# Mutating a nanobody against a Bacteroidota divergent 4Fe-4S mono-cluster domain-containing protein

Target sequence: MKTKEYSNGEITILWKPDRCIHSGVCVKTLPKVYKPIERPWIQIENATSQELIDQVAQCPSGALSIKGH

Starting nanobody, numbered sequentially along the chain: EVKLVESGGGLVQPGGSLRLSCAASGRTFSIFEMGWYRQTPGKQRDLVAGILRDGYTLYGDSVKGRFTISRDNTKNTVYLQMNSLKPEDTAVYYCAAARFDKEIGDYISYWGQGTQVTVSS

Predicted complex (target, then binder):
């Protein structure tokens, strides 16, 4: 599966679908951003870069990460 | 593939209640994230309530405390109990589902045809 990218112009979230365990942590933590029913399912514009960084750090499988410096 | 059919809409007075049902047929129901959306003419569909595969529930701010989403995986059905209805709740209500598809590497979504809810004296 290909890694997918979502950017707000400051940071880029990487989503690795093959690492996703579907734990629901992302939806429960930032429901305004992570919306499996909607397209795109990661609506990066609905949170600040800091909120996104903090949430990605809670990802249990490493399916979400921040594109490195 | 899943087919979603909503029922339970209608005309109700302010302060009244309705219970919407969404019957799902097709693939295994337990792998779906489910939700109810609503739409008024000329506007985008808004999330009313969501229920995750594990039963965790989410609500839009305007319905929190008045609406309750639930699911019965043995009946392949999701419900929306709507209490203390207001004229502002008037809309077409859509049942929606999403599952992850490993072949595509992304979520796939399915939508019902909608049921009209009208709250009016």
């Amino acid at each position: 599966m290909k890694t997918k990218e979502y950017s707000n112009g400051e940071i880029t979230i990487l989503w690795k679908p093959d690492r996703c365990i579907h734990s629901g942590v992302c939806v429960k933590t930032l429901p305004k951003v992570y919306k499996p029913i909607e397209r795109p399912w990661i609506q990066i514009e609905n949170a600040t870069s800091q909120e996104l960084i903090d949430q990605v750090a809670q990802c249990p499988s490493g399916a979400l990460s921040i594109k490195g410096h | 593939e899943v087919k979603l059919v909503e029922s339970g809409g209608g005309l109700v007075q302010p302060g009244g209640s309705l219970r919407l049902s969404c019957a799902a047929s097709g693939r295994t129901f337990s792998i779906f994230e489910m939700g109810w959306y609503r739409q008024t003419p000329g506007k985008q569909r808004d999330l009313v309530a969501g229920i995750l595969r594990d039963g965790y529930t989410l609500y839009g701010d305007s319905v929190k405390g008045r609406f309750t989403i639930s699911r019965d995986n043995t009946k392949n059905t999701v419900y929306l109990q709507m209490n203390s209805l207001k004229p502002e709740d008037t809309a077409v209500y859509y049942c929606a589902a999403a599952r992850f598809d490993k072949e595509i590497g992304d979520y796939i979504s399915y939508w019902g045809q909608g049921t009209q809810v009208t709250v009016s004296s």

All structures, and all verdicts on whether a mutation helps, harms or maintains binding, are computed rather than measured.

## Candidate 1: p.Phe100Trp, p.Gly105Val, p.Ser109Val

Predicted affinity decreases sharply relative to the template, the best design so far and here the starting nanobody. In the template's CDR3, Phe100 rests against target Met1, Trp15, Pro17 and His22, Gly105 lies nearby, and Ser109 hydrogen-bonds to target Arg39 and the Ile37 backbone. The candidate cannot be placed reliably, so crowding and lost hydrogen bonds are only possible causes.

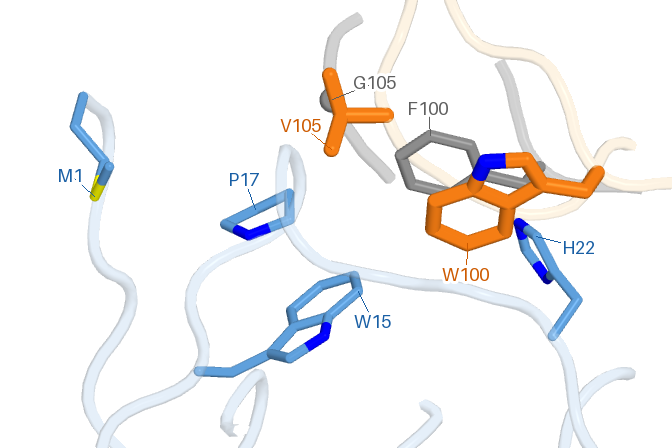
Mutations p.Phe100Trp and p.Gly105Val (old side chains gray, new orange) with target Met1, Trp15, Pro17 and His22 (blue). Dashes in these pictures mark polar contacts in a single prediction; the discussion ignores those that don't recur across predictions.

## Candidate 2: p.Asp54Gly, p.Tyr56Phe, p.Lys102Ser

This candidate is far less likely to bind, by the model. The template's CDR2 holds target Lys28 through a salt bridge from Asp54 and packing from Tyr56, while Lys102 in CDR3 meets target Met1. The mutations remove the acid, the ring hydroxyl and a long side chain, but no dependable structure shows which loss matters.

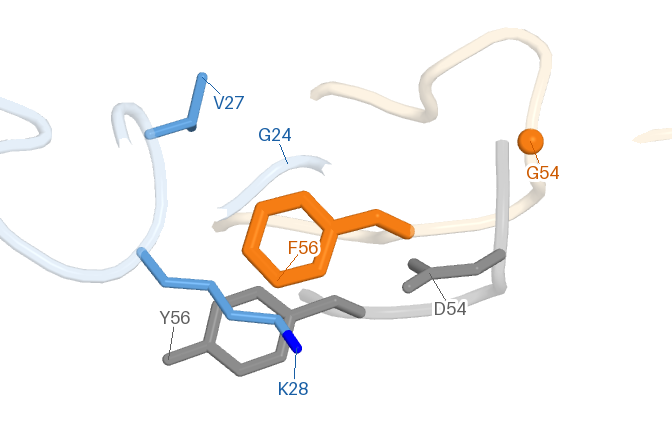
Mutations p.Tyr56Phe and p.Asp54Gly with target Gly24, Val27 and Lys28.

## Candidate 3: p.Phe100Leu, p.Lys102Ile, p.Ser109Ala

Predicted affinity is about the same, and the template stays. Binder Leu100 keeps most of phenylalanine's partners, trading target Met1 for Cys20, and Ile102 moves to target Asp18. Binder Ala109 gives up serine's hydrogen bonds but touches target Ile37. Target His22 now hydrogen-bonds to binder Arg53 instead of Tyr107, so gains may offset losses.

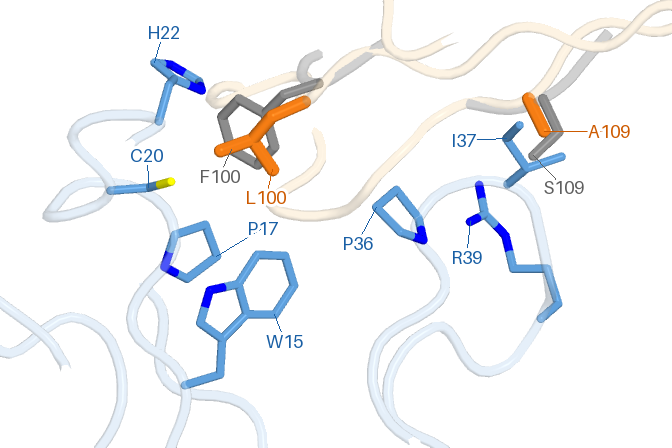
Mutations p.Phe100Leu and p.Ser109Ala with target Trp15, Cys20, His22, Ile37 and Arg39.

## Candidate 4: p.Arg53Ser, p.Tyr56Trp, p.Lys102Arg

Predicted affinity increases, and this becomes the template. In CDR2, Ser53 drops a marginal contact with target His22, and Trp56 offers target Lys28 a broader ring, which may suit lysine's long hydrocarbon stem. Binder Arg102 still meets target Met1. Binder Glu33 and Leu58 lose proline contacts, but Phe32 in CDR1 settles against target His22, Gly24 and Pro36. No single mutation can be credited.

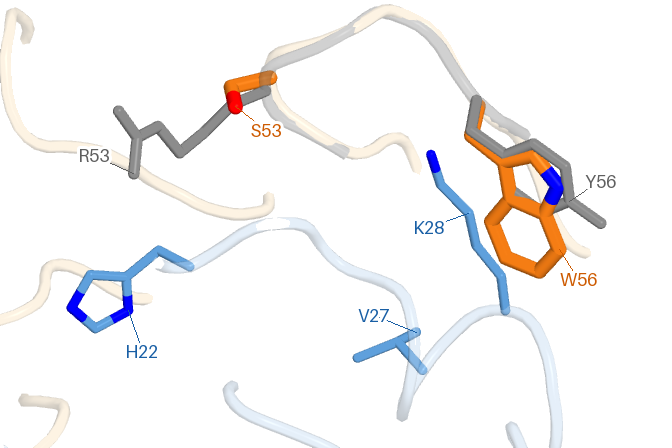
Mutations p.Tyr56Trp and p.Arg53Ser with target His22, Val27 and Lys28.

## Candidate 5: p.Thr28Ile, p.Glu33Met

The model finds binding about equally likely, so neither CDR1 mutation is kept. Binder position 28 has no lasting target contact as either residue. Binder Met33 adds target Pro36 to glutamate's contact with Ile37, a reasonable nonpolar match that brings no evident benefit here.

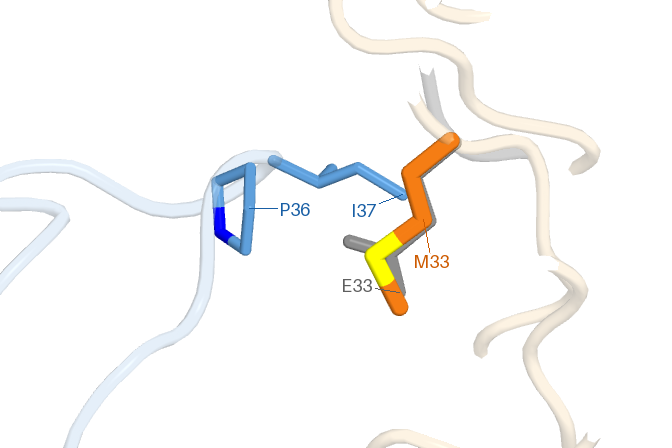
Mutation p.Glu33Met with target Pro36 and Ile37.

## Candidate 6: p.Phe32Met, p.Leu52Gln, p.Tyr107Ser

A large decrease in predicted affinity follows. In CDR3, Tyr107 nestles among target Trp15, Pro36 and Trp41 and hydrogen-bonds to His22. Serine makes backbone hydrogen bonds but cannot fill that space. Binder Met32 loses phenylalanine's contacts, while Gln52 retains leucine's partners, target Val27 and Lys28. Losing two aromatic rings is a plausible cause.

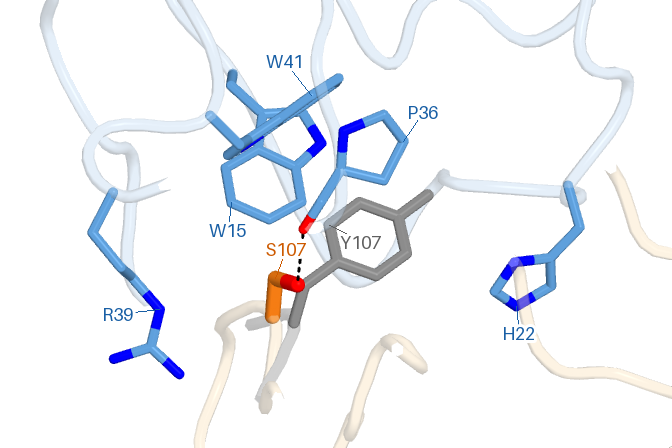
Mutation p.Tyr107Ser with target Trp15, His22, Pro36, Arg39 and Trp41.

## Candidate 7: p.Met34Ile, p.Ala96Val, p.Ile104Tyr

By the model, binding is much less likely. Template Ala96 sits against target Ile37, while binder Met34 and Ile104 only graze target Ile37 and Lys4, respectively. Branched side chains might crowd the Ile37 site, but there is no trustworthy pose to check.

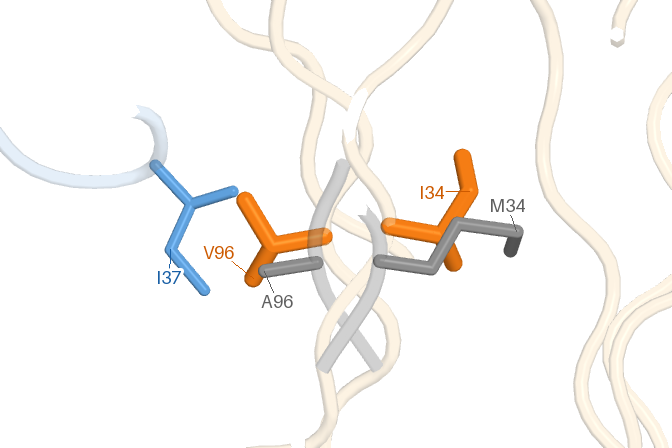
Mutations p.Ala96Val and p.Met34Ile with target Ile37.

## Candidate 8: p.Ala98Leu, p.Tyr107Glu, p.Ile108Asp

Predicted affinity falls steeply. In the template, Ala98 fits against target Pro36 and Ile37, and binder Ile108 brushes target Arg39. The candidate's placement is uncertain. Extra bulk at binder position 98 and a charge in the largely nonpolar site of Tyr107 could both hurt.

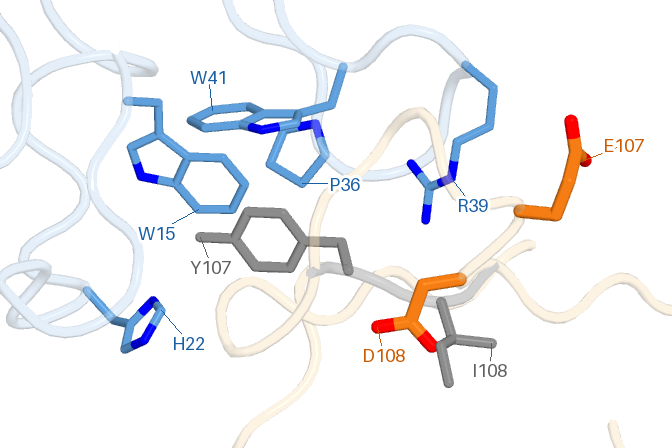
Mutations p.Tyr107Glu and p.Ile108Asp, overlaid on the template's pose, with target Trp15, Pro36, Arg39 and Trp41.

## Candidate 9: p.Leu58Ala, p.Asp106Thr

This pair makes the nanobody less likely to bind, by the model. In CDR3, neutral Thr106 still touches target Trp15 but loses aspartate's salt bridge to target Lys4, a possible cause. Binder Ala58 gives up a faint contact with target Pro31, and binder Phe32 also disengages.

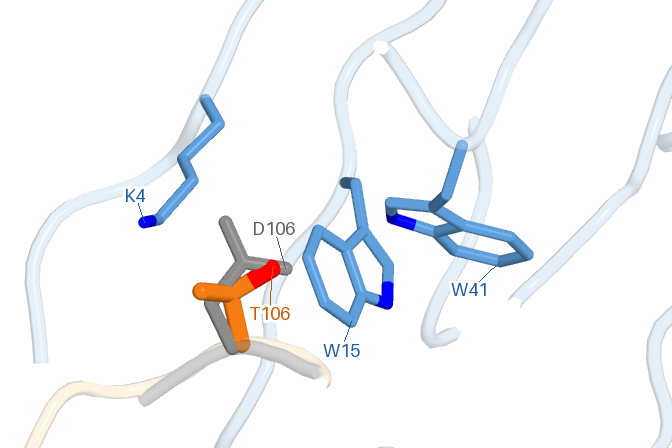
Mutation p.Asp106Thr with target Lys4, Trp15 and Trp41.

## Candidate 10: p.Glu33Met, p.Ile108Val

Predicted affinity holds roughly steady, leaving the template in place. Binder Met33 again reaches target Pro36 and Ile37, and Val108, like isoleucine, only skims target Arg39. Binder Phe32 loses its contacts here too, so that loss need not bring a net penalty.

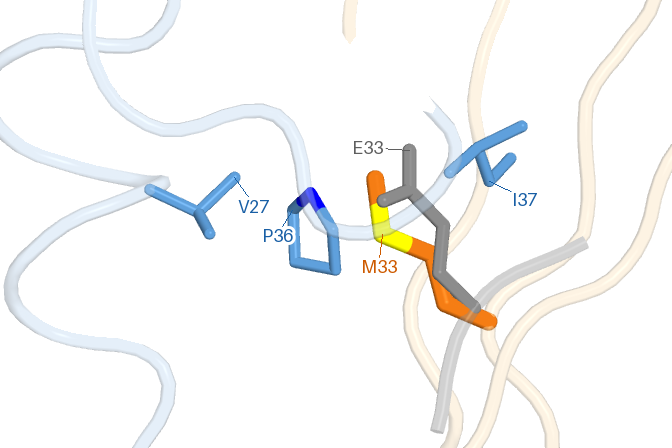
Mutation p.Glu33Met with target Val27, Pro36 and Ile37.

## Candidate 11: p.Thr28Ile, p.Glu33Met, p.Met34Ser

The model rates this candidate more likely to bind, and all three mutations enter the template. Binder Met33 covers target Pro36 and Ile37, while binder Ile28 has no steady partner. Only p.Met34Ser separates this from candidate 5, so it makes the difference in this background. The contacts do not explain why, since serine, like methionine, hardly reaches target Ile37.

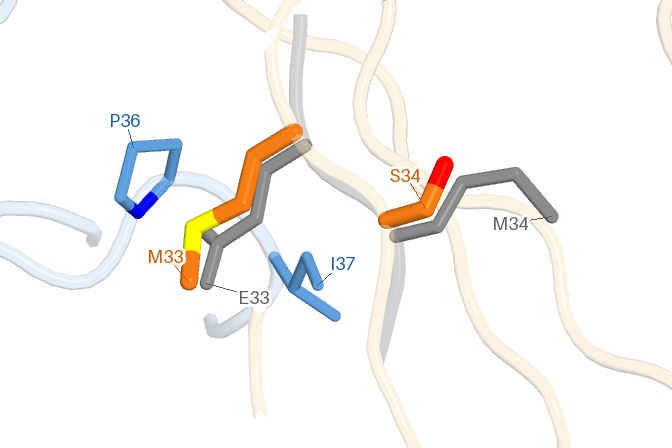
Mutations p.Glu33Met and p.Met34Ser with target Pro36 and Ile37.

## Candidate 12: p.Phe32Arg, p.Ser34Lys, p.Tyr107Ser

Predicted affinity decreases greatly. Binder Arg32 keeps target His22 but loses Gly24 and Pro36, and binder Lys34 remains peripheral. Binder Ser107 still reaches target Trp41 and the Pro36 backbone but loses Trp15 and His22. As in candidate 6, missing aromatic packing is a likely contributor.

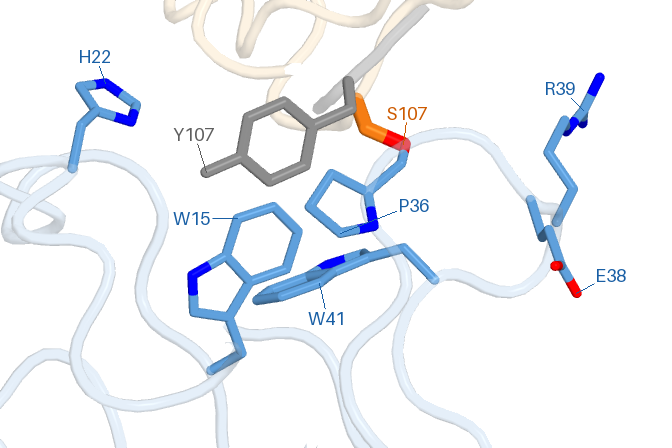
Mutation p.Tyr107Ser with target Trp15, His22, Pro36 and Trp41.

## Candidate 13: p.Phe32Leu, p.Ser34Thr, p.Gly105Ala

Binding becomes far less likely, by the model. Binder Leu32 retains only target Pro36, and Thr34 scarcely meets target Ile37. Binder Ala105 gains target Pro17 and a backbone hydrogen bond to Lys4, while binder Phe100 and Arg102 leave target Met1. This suggests a CDR3 shift whose new contacts do not repay the losses.

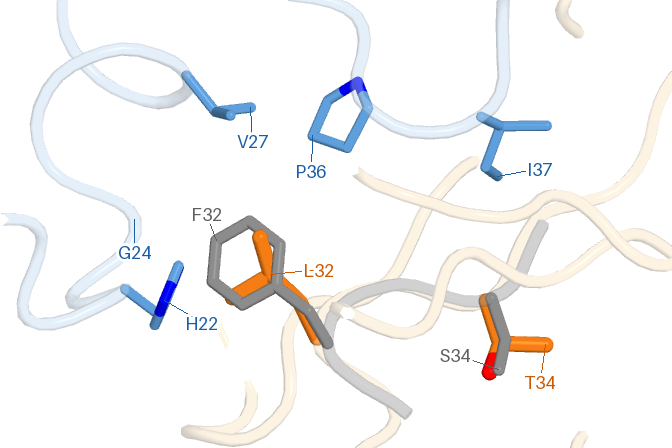
Mutations p.Phe32Leu and p.Ser34Thr with target His22, Gly24, Pro36 and Ile37.

## Candidate 14: p.Ile28Thr, p.Trp56Tyr, p.Arg102Lys

Restoring these starting residues decreases predicted affinity. Binder Tyr56 and Lys102 still meet target Lys28 and Met1, and binder Asp106 even gains contacts, including a salt bridge to target Lys4. The contacts offer no clear explanation, although the result agrees with candidate 4 in favoring the combination containing Trp56.

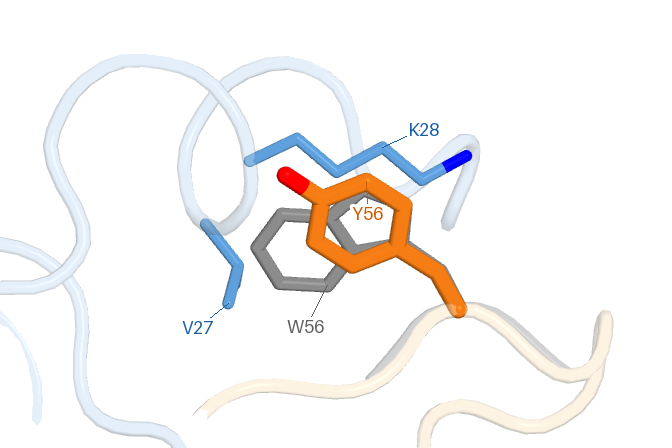
Mutation p.Trp56Tyr with target Val27 and Lys28.

## Candidate 15: p.Asp54Asn, p.Arg102Glu

Predicted affinity rises, and the template takes both mutations. Binder Asn54 exchanges the salt bridge with target Lys28 for a hydrogen bond to the Ser23 backbone. Binder Leu52 shifts from target Lys28 to Gly24, and Trp56 adds target Gly24 and Val25. Binder Glu102 still touches target Met1 despite its reversed charge. CDR2 may now fit more closely, though neither mutation is tested alone.

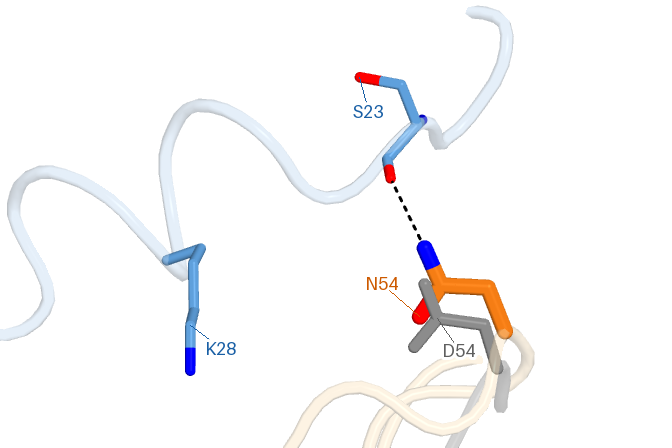
Mutation p.Asp54Asn with target Ser23 and Lys28.

## Candidate 16: p.Phe32Arg, p.Leu58Lys, p.Gly105Arg

The model judges this candidate much less likely to bind. Binder Arg32 keeps only target His22, and Lys58 moves from target Lys28 to Val27 and Pro31. Binder Arg105 gains a salt bridge to target Asp18 and a backbone hydrogen bond to Lys4, while target Met1 is again released. The new charge pair apparently cannot offset lost packing or an altered loop.

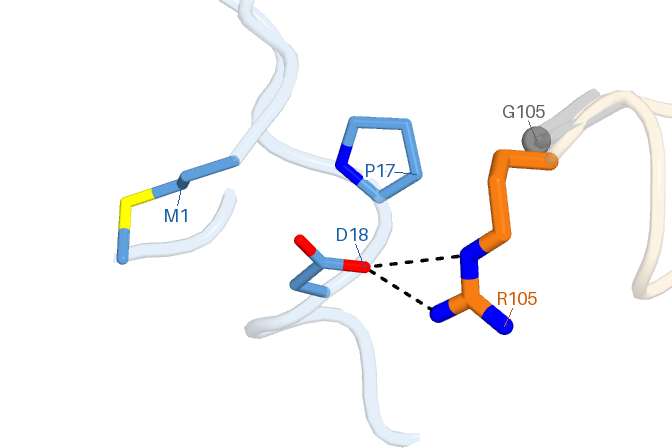
Mutation p.Gly105Arg with target Met1, Pro17 and Asp18.

## Candidate 17: p.Gly105Val, p.Ser109Glu

Predicted affinity drops markedly. Binder Val105 touches target Lys2 and Pro17, with the same backbone bond to Lys4 and release of Met1. Binder Glu109 forms a salt bridge with target Arg39 but loses serine's hydrogen bond to the Ile37 backbone. CDR3 may need glycine's small size or flexibility, though Glu109 could share the blame.

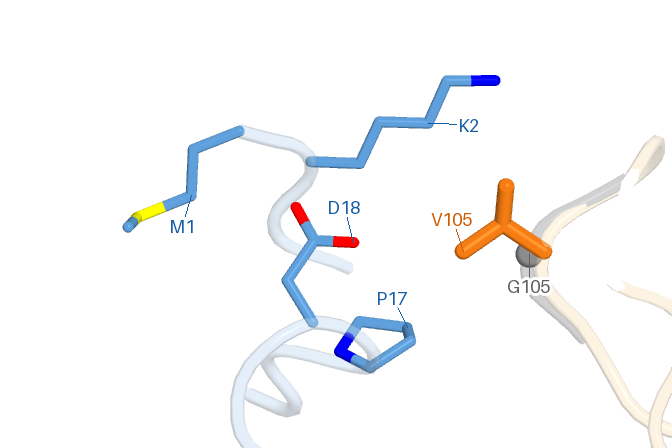
Mutation p.Gly105Val with target Met1, Lys2, Pro17 and Asp18.

## The resulting design

Candidate 15 is the overall best, with a confidently modelled interface and far higher predicted affinity than the start. It carries p.Thr28Ile, p.Glu33Met, p.Met34Ser, p.Arg53Ser, p.Asp54Asn, p.Tyr56Trp and p.Lys102Glu.

Final sequence: EVKLVESGGGLVQPGGSLRLSCAASGRIFSIFMSGWYRQTPGKQRDLVAGILSNGWTLYGDSVKGRFTISRDNTKNTVYLQMNSLKPEDTAVYYCAAARFDEEIGDYISYWGQGTQVTVSS

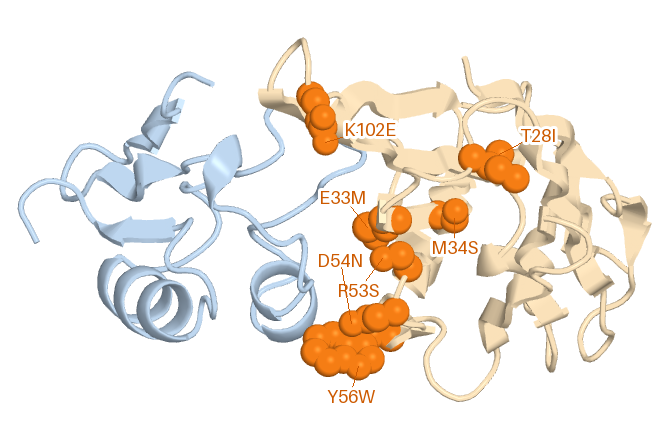
The final complex, with the target pale blue, the binder pale orange and mutated side chains as orange spheres.

## What this target wants from a binder

The predictions favor aromatic and nonpolar packing around target Trp15, His22, Pro36 and Trp41, supplied by binder Phe32, Phe100 and Tyr107. Leucine is tolerated at position 100 in one combination. Target Ile37 is enclosed by binder Met33, the small Ala96, Ala98 and Ser109, and framework Tyr37 and Trp111. Serine is preferred to methionine at binder position 34.

Along target Ser23 to Lys28, the favored CDR2 combines nonpolar Leu52, a neutral hydrogen-bonding Asn54 and a broad Trp56. An acid at binder position 106, facing target Lys4, appears worth keeping, whereas position 102 accepts either charge.

The predictions disfavor candidates that replace binder Phe32, Gly105 or Tyr107, or enlarge Ala96 or Ala98, although each warning rests on combined mutations. An added salt bridge does not ensure higher predicted affinity when packing is lost alongside it.